# Side chains at a minibinder interface with a Caulobacter MmcQ/YjbR protein

A tryptophan in a surface loop is the landmark of this site on our target, an MmcQ/YjbR family DNA-binding protein from Caulobacter. Its partner here is a helical minibinder of 92 residues.

Target sequence: MTPDAFIAIASGLAMVKAKTVLGAMRFAASGKTFATVGWPEAGWAVVKLAPADQGDLVSASAGVAPEPGERGRKGITLLHLRDVSEVTAKRVLIAAWQNALAPQHSVAKTG

Starting binder: MNRKEIIKALEKVLEPEHFEDIKIVVGLLDYAKYDPGIKKLLKEFIKVLRKLQKLKEAGFENSKIFKELRKRLIKIFPDILMLVALTFDVDN

Folding the sequences together gives this model.
């Protein structure tokens, strides 16, 4: 699918804020970033999934893979958008968005 | 370099349209101590910034090498921002 179509799906979710930095976008709900588009590079997106949801969606879907290493094990998931269907995009985005809205918050430590 | 020194250095080497990006990146520097990958990116960012400062002091701000390093510096901004946002759930 196209990056613009993915952006449209992400932007259509309730309580979503989008921010752009240097041509890449990130989407947040409840102060938690759950998706990017155009990062780490053009034609790619990232979603943050609960690890159980990540396992299911990676197994079921083309173009969906965990990020290599520790961030991938924590749910950071790469999307190669040209290989991702609209159905898959809606599933991963809804799962990531629900995870961001969950009552358990990750709070950034201050330095 | 401390935060204030980083801001002053960036303002001297970047165009004004990037000053909002400066505020974003500088606000995220404290997270570098919690993640080795972000810390590595910050070290690279500071190294490039120091090279740009030296080139500008020597009068080479219009050179090809200065412009190339400035582009490299600007490319690091999204990496720091997105990694912090995804790792620590920070809404900036």
């Amino acid at each position: 699918m196209t990056p613009d179509a993915f952006i449209a799906i992400a932007s259509g979710l309730a309580m979503v804020k989008a921010k752009t930095v240097l041509g890449a976008m990130r989407f947040a709900a409840s102060g938690k970033t759950f998706a990017t588009v155009g990062w780490p590079e053009a034609g790619w997106a990232v979603v943050k999934l609960a690890p159980a949801d990540q396992g299911d969606l990676v197994s079921a879907s083309a173009g969906v893979a965990p990020e290599p290493g520790e961030r991938g094990r924590k749910g950071i998931t790469l999307l190669h958008l040209r290989d991702v269907s609209e159905v898959t995009a809606k599933r991963v985005l809804i799962a990531a968005w629900q995870n961001a809205l969950a009552p358990q918050h990750s709070v950034a430590k201050t330095g | 370099m401390n935060r204030k020194e980083i801001i002053k250095a960036l303002e001297k080497v970047l165009e004004p349209e990037h000053f909002e990006d400066i505020k974003i990146v500088v606000g995220l520097l404290d997270y570098a101590k919690y993640d080795p990958g972000i810390k590595k990116l910050l070290k690279e960012f500071i190294k490039v910034l120091r090279k740009l400062q030296k080139l500008k002091e020597a009068g080479f701000e219009n050179s090809k090498i200065f412009k190339e390093l400035r582009k490299r510096l600007i490319k690091i901004f999204p990496d720091i921002l997105m990694l912090v946002a995804l790792t620590f759930d920070v809404d900036n």

The binder's fourth helix runs past the target's Trp39 and across strands bearing Arg26, Thr33 and Lys48. Its second helix lies beside target Leu22, and its C-terminal loop reaches toward target Lys19. All structures and effects here come from computation, with no experiment behind them. Each mutant is compared with the parent sequence, meaning the best design up to that point.

1. What does D79E/D89G do to the fourth helix and the loop after it? Result: the pair is predicted to be deleterious. In the parent sequence, binder Asp79 hydrogen-bonds to target Trp39, while binder Asp89 rests against target Lys32 and forms a salt bridge with Lys48. The mutant cannot be placed reliably on the target. Glutamate lengthens one acidic side chain and glycine removes the other, so either could be responsible.

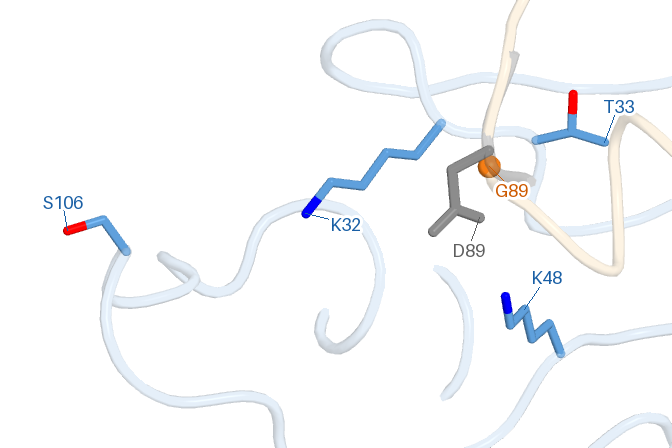
D89G near target Lys32, Thr33 and Lys48, with the old side chain in gray, the new residue in orange and the target's residues in blue. In every panel, a dashed line is a polar contact in that particular model; the text goes by what most predictions agree on, which may be fewer bonds.

2. How does Y34S/F88W, in the second helix and terminal loop, fare? Result: the predicted effect is strongly negative. Neither binder Tyr34 nor Phe88 touches the target consistently, yet the mutant has no dependable binding geometry. The contacts do not explain this, and the two mutations cannot be separated.

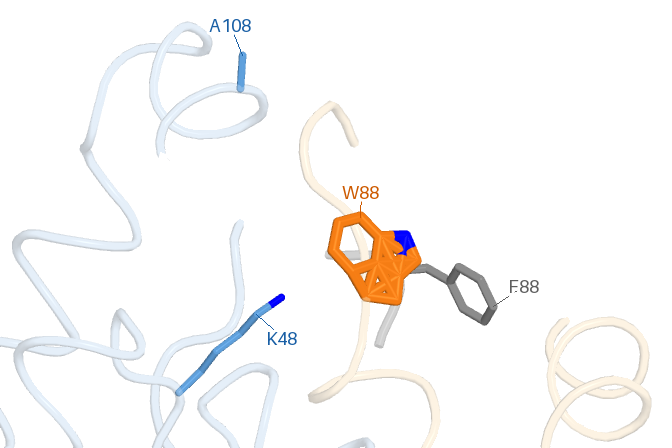
F88W, shown with target Lys48 and Ala108.

3. What follows from D91N, near the binder's C-terminus? Result: this mutation is predicted to be deleterious. Binder Asp91 forms salt bridges with target Lys19 and Arg26 and sits against Gly31. Asparagine has nearly the same shape but no charge, and the mutant's placement is uncertain. Lost attraction to these basic residues is a likely cause.

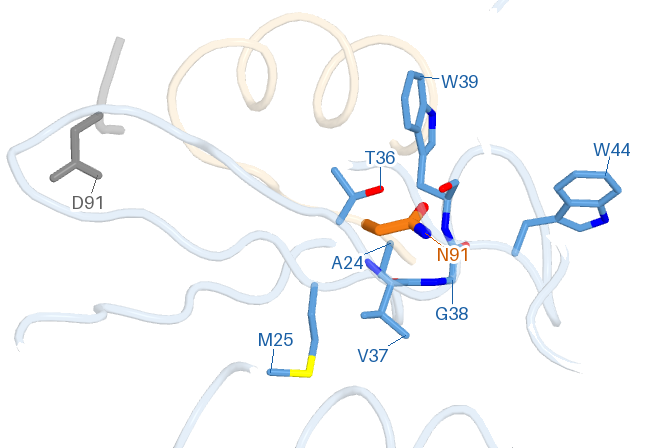
D91N overlaid on the parent's pose, with target residues including Ala24, Thr36 and Trp39.

4. What happens with L86V in the fourth helix? Result: it is predicted to be strongly deleterious. Binder Leu86 leans on target Trp39, and a backbone hydrogen bond links it to target Lys48. With valine, no convincing complex emerges. Being shorter and branched close to the backbone, valine may fall short of the tryptophan ring, and it also suits a helix less well.

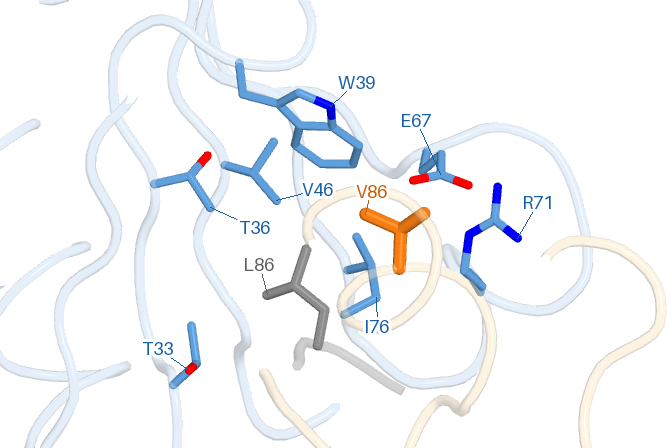
L86V superimposed on the parent's pose, among target Thr33, Trp39, Val46 and Ile76.

5. What is the effect of D79N, an acid-to-amide swap in the same helix? Result: it is predicted to be neutral, and the parent sequence stays. Binder Asn79 hydrogen-bonds to target Trp39 just as aspartate does. Both side chains offer an oxygen that can accept a bond from an indole NH, which suggests that the charge is dispensable here.

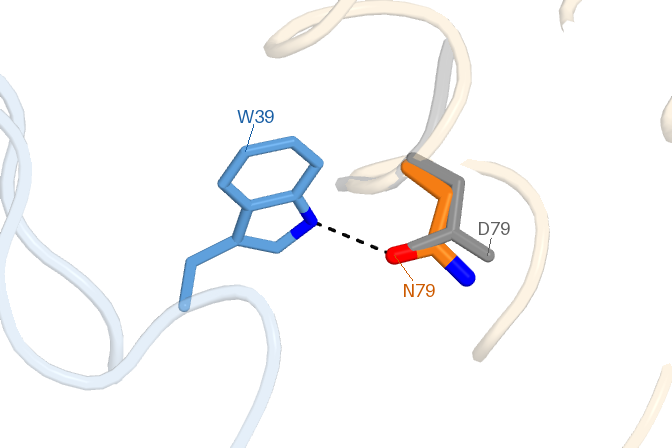
D79N beside target Trp39.

6. How does the second helix respond to D21V? Result: a large negative effect is predicted. Binder Asp21 lies against target Leu22, so a hydrophobic replacement might look like a natural match. The valine mutant, however, finds no well-defined position. Its branched shape may fit poorly, or a polar group may be needed at this spot.

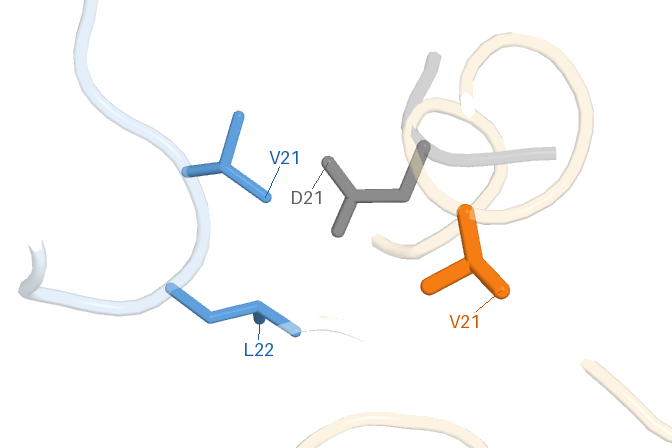
D21V overlaid on the parent's pose, next to target Val21 and Leu22.

7. What about Y31W/L86D, which alters both interface helices? Result: the combination is predicted to be strongly deleterious. Binder Tyr31 has no persistent target partner, whereas binder Leu86 meets target Trp39, and the mutant's docking is unresolved. Putting a charge in place of that leucine is plausibly costly, in keeping with L86V, though Y31W may contribute too.

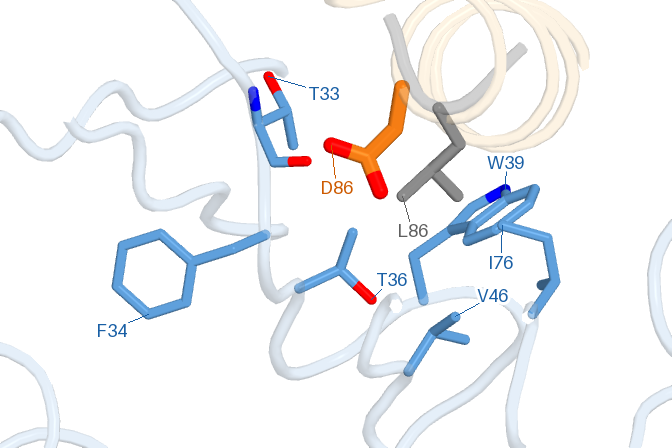
L86D mapped onto the parent's pose, with target Thr33, Trp39, Val46 and Ile76.

8. What does F88Y do in the terminal loop? Result: the prediction is essentially unchanged, and the mutation is not kept. Neither phenylalanine nor tyrosine at binder position 88 holds a lasting contact with the target. The added hydroxyl appears to be tolerated without finding a useful partner.

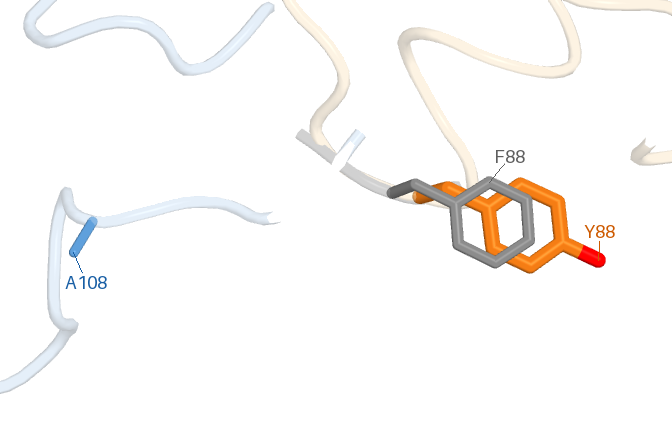
F88Y, shown with target Ala108.

9. Where does F77Q, in the fourth helix, leave the design? Result: its predicted effect is strongly negative. Binder Phe77 joins Ile74 and Pro78 in a hydrophobic patch around the target's Leu22. Glutamine replaces the ring with a polar amide, and the modelled complex becomes unreliable, probably because that leucine loses part of its nonpolar cover.

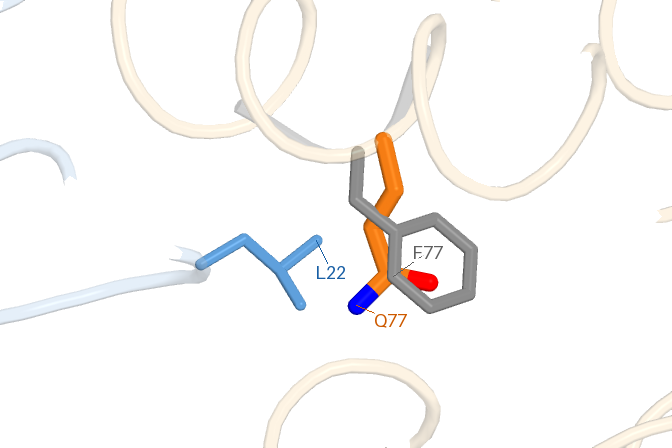
F77Q superimposed on the parent's pose, beside target Leu22.

10. What comes of D30N in the second helix? Result: the mutation is predicted to be neutral and is left behind. Binder residue 30 has no regular contact with the target in either form. Elsewhere, binder Met82 gains contact with target Thr36 and binder Asn92 hydrogen-bonds to target Arg26, a reminder that extra modelled contacts need not improve a design.

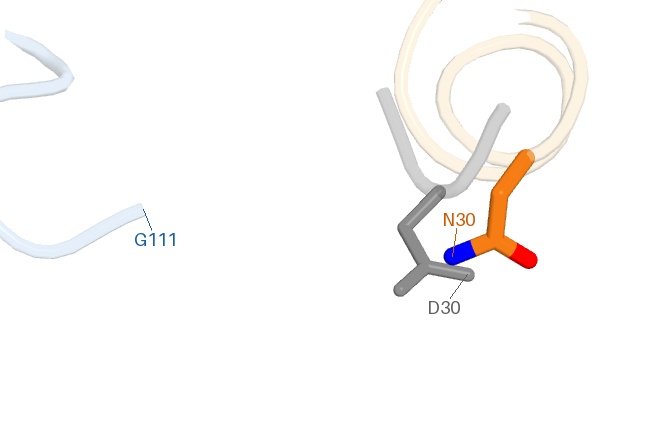
D30N, shown with target Gly111.

11. How do the neighbouring loop mutations F88V/D89W perform? Result: together they are predicted to be highly deleterious. The binder gives up the aromatic ring of Phe88, which has no stable target contact, and the Asp89 carboxylate that pairs with target Lys48. No trustworthy arrangement remains. Lost charge, added bulk at 89 or a reshaped loop could each play a part.

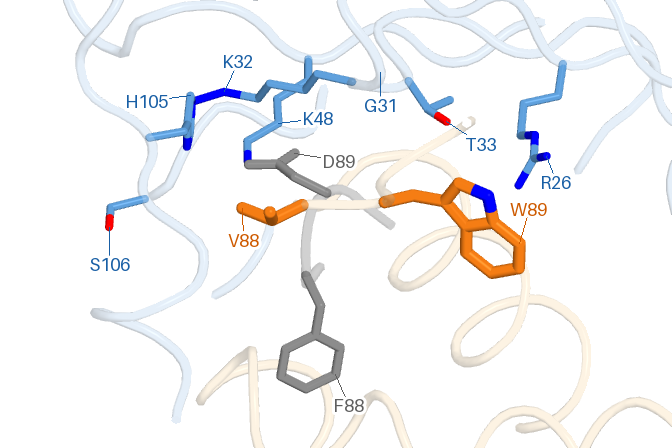
F88V/D89W with target Arg26, Gly31, Lys32, Thr33 and Lys48.

12. And what of D89E alone? Result: the predicted effect is large and negative. Glutamate keeps the charge that binder Asp89 presents to target Lys32 and Lys48, yet the mutant's position on the target is poorly defined. Charge alone thus seems insufficient in this parent sequence, where an extra methylene may misplace the carboxylate.

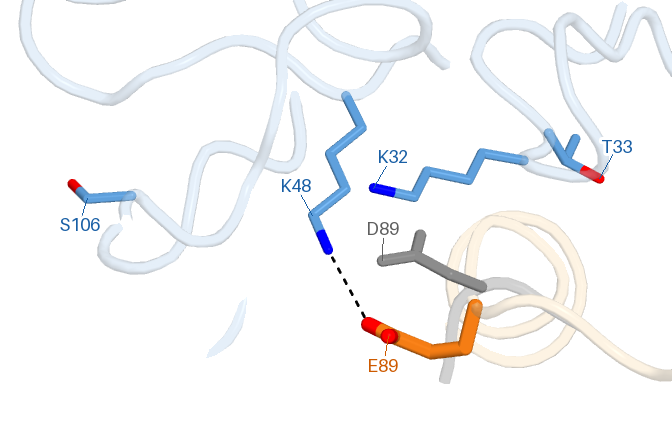
D89E near target Lys32, Thr33 and Lys48.

13. What does H18I do in the second helix? Result: it is predicted to be beneficial and joins the parent sequence. Binder residue 18 only grazes target Leu22, whether histidine or isoleucine. The gains appear nearby, as binder Ile22 meets target Leu22 and binder Phe77 reaches target Val21. The effect may be indirect, with isoleucine helping the helices settle around this hydrophobic pair.

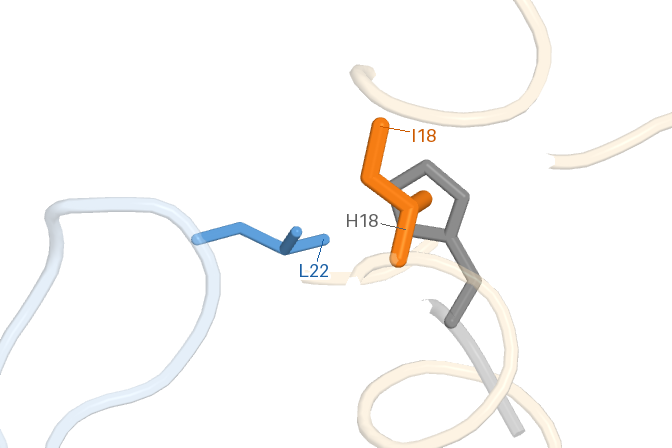
H18I beside target Leu22.

14. How does M82D fare in the fourth helix? Result: it is predicted to be strongly deleterious. Binder Met82 nestles among target Ala24, Arg26, Thr36 and Trp39, while the aspartate mutant cannot be docked with any certainty. Despite the nearby arginine, this hollow seems to call for a long, flexible, nonpolar chain. A short carboxylate would fill less of it and be costly to strip of water.

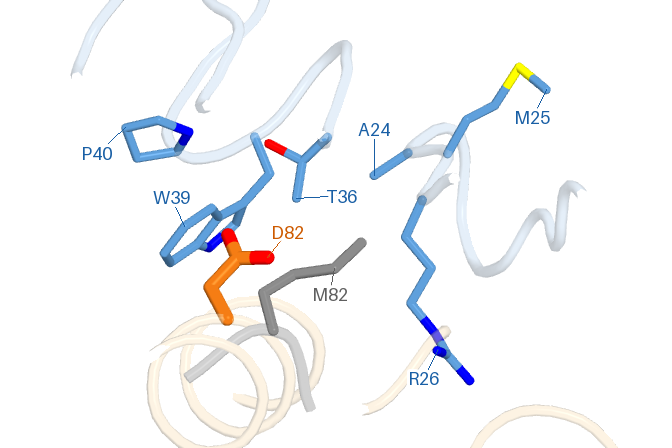
M82D overlaid on the parent's pose, among target Ala24, Arg26, Thr36 and Trp39.

15. What happens one helical turn along, with A85W? Result: the predicted effect is strongly positive, and the mutation is carried forward. Binder Ala85 touches target Arg26 and Thr33. Tryptophan keeps both, extends to target Lys19 and adds a backbone hydrogen bond with Thr33. Its broad ring probably covers strand surface that alanine leaves open, including the long lysine and arginine side chains. Hydrogen bonds involving backbone atoms also appear from binder Asp21 to target Leu22 and from binder Val90 to target Arg26, although binder Asp91 loses its salt bridge to Lys19.

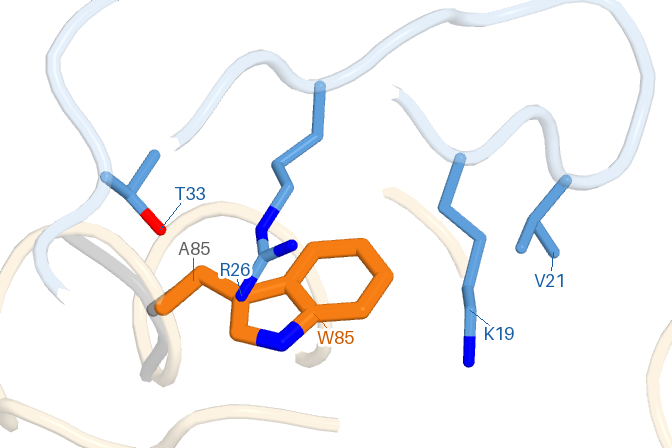
A85W with target Lys19, Val21, Arg26 and Thr33.

16. What is the effect of D89L in this new background? Result: the mutation is predicted to be deleterious. Binder Asp89 now contacts only target Lys32, and leucine touches both Lys32 and Gly31. Binder Asn92 gains a backbone hydrogen bond to target Arg26, but the new hydrogen bonds of binder Asp21 and Val90 disappear, as does the contact of binder Met82 with target Thr36. The local gain seems to come with a less favorable fit overall.

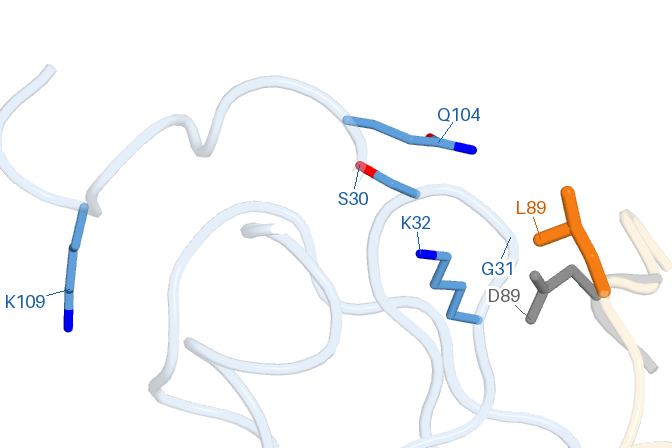
D89L near target Ser30, Gly31 and Lys32.

17. What does D21I bring to the second helix? Result: a strongly negative effect is predicted. In the parent sequence, binder Asp21 both touches target Leu22 and hydrogen-bonds to its backbone. An isoleucine side chain cannot make that bond, and the mutant has no clear binding mode. Together with D21V, this suggests that branched hydrophobic residues are a poor match here.

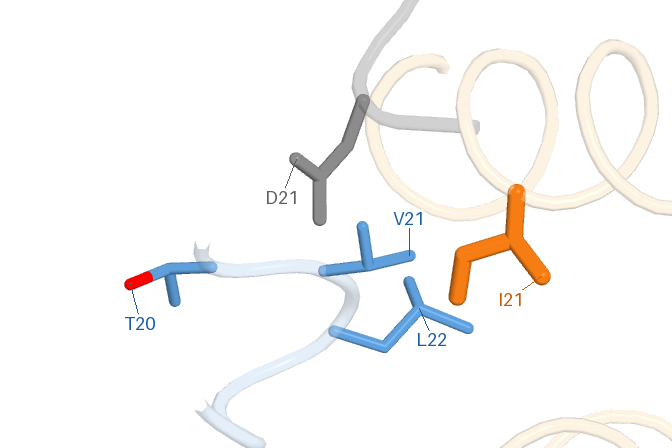
D21I mapped onto the parent's pose, with target Thr20, Val21 and Leu22.

18. How does V25Y/N92Q, in the second helix and at the C-terminus, compare? Result: the pair is predicted to be beneficial, and both mutations are kept. Binder Tyr25 preserves valine's contact with target Val21 and adds a hydrogen bond to the backbone of Thr20. Binder Gln92 retains asparagine's backbone hydrogen bond with target Lys19. Tyrosine's reach and hydroxyl offer a plausible explanation, but neither mutation is tested alone.

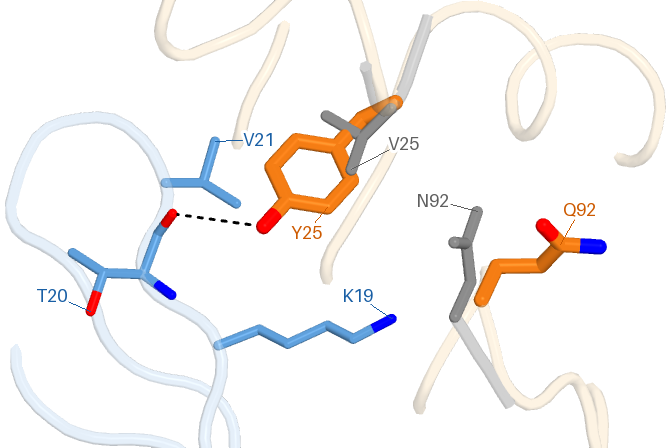
V25Y/N92Q with target Lys19, Thr20 and Val21.

The best design overall carries H18I/V25Y/A85W/N92Q. It is predicted to be far better than the start, and its interface is modelled with confidence.

Final binder: MNRKEIIKALEKVLEPEIFEDIKIYVGLLDYAKYDPGIKKLLKEFIKVLRKLQKLKEAGFENSKIFKELRKRLIKIFPDILMLVWLTFDVDQ

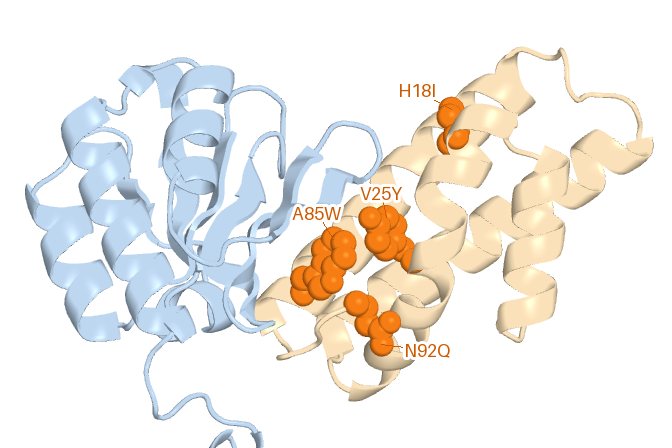
The whole final complex, with the target in pale blue, the binder in pale orange and the side chains that differ from the start as orange spheres.

So what does this target want? The predictions favor a largely hydrophobic face on the binder's fourth helix. Binder Met82, Leu83 and Leu86 gather around target Trp39, and a hydrogen-bond acceptor at position 79, aspartate or asparagine, completes the group. A large aromatic at binder position 85 spans target Lys19, Val21, Arg26 and Thr33, and tryptophan there gives the largest predicted gain.

Around target Val21 and Leu22, the models favor nonpolar cover from binder Ile22, Phe77, Pro78 and Leu81, with Ile18 at the edge. Binder Tyr25, favored in combination with Gln92, adds a polar link to the target backbone. In the terminal loop, aspartate is preferred at binder positions 89 and 91 over the alternatives tried, as it is at position 21 in the second helix. The final contacts only partly explain these preferences, since the early salt bridges and the contacts of Asp21 are no longer evident.

The predictions argue against shortening or charging binder Leu86, putting an acid at 82, trading the ring at 77 for a polar amide, or placing valine or isoleucine at 21. Even conservative swaps deserve caution, as L86V, D89E and D91N all have negative predicted effects.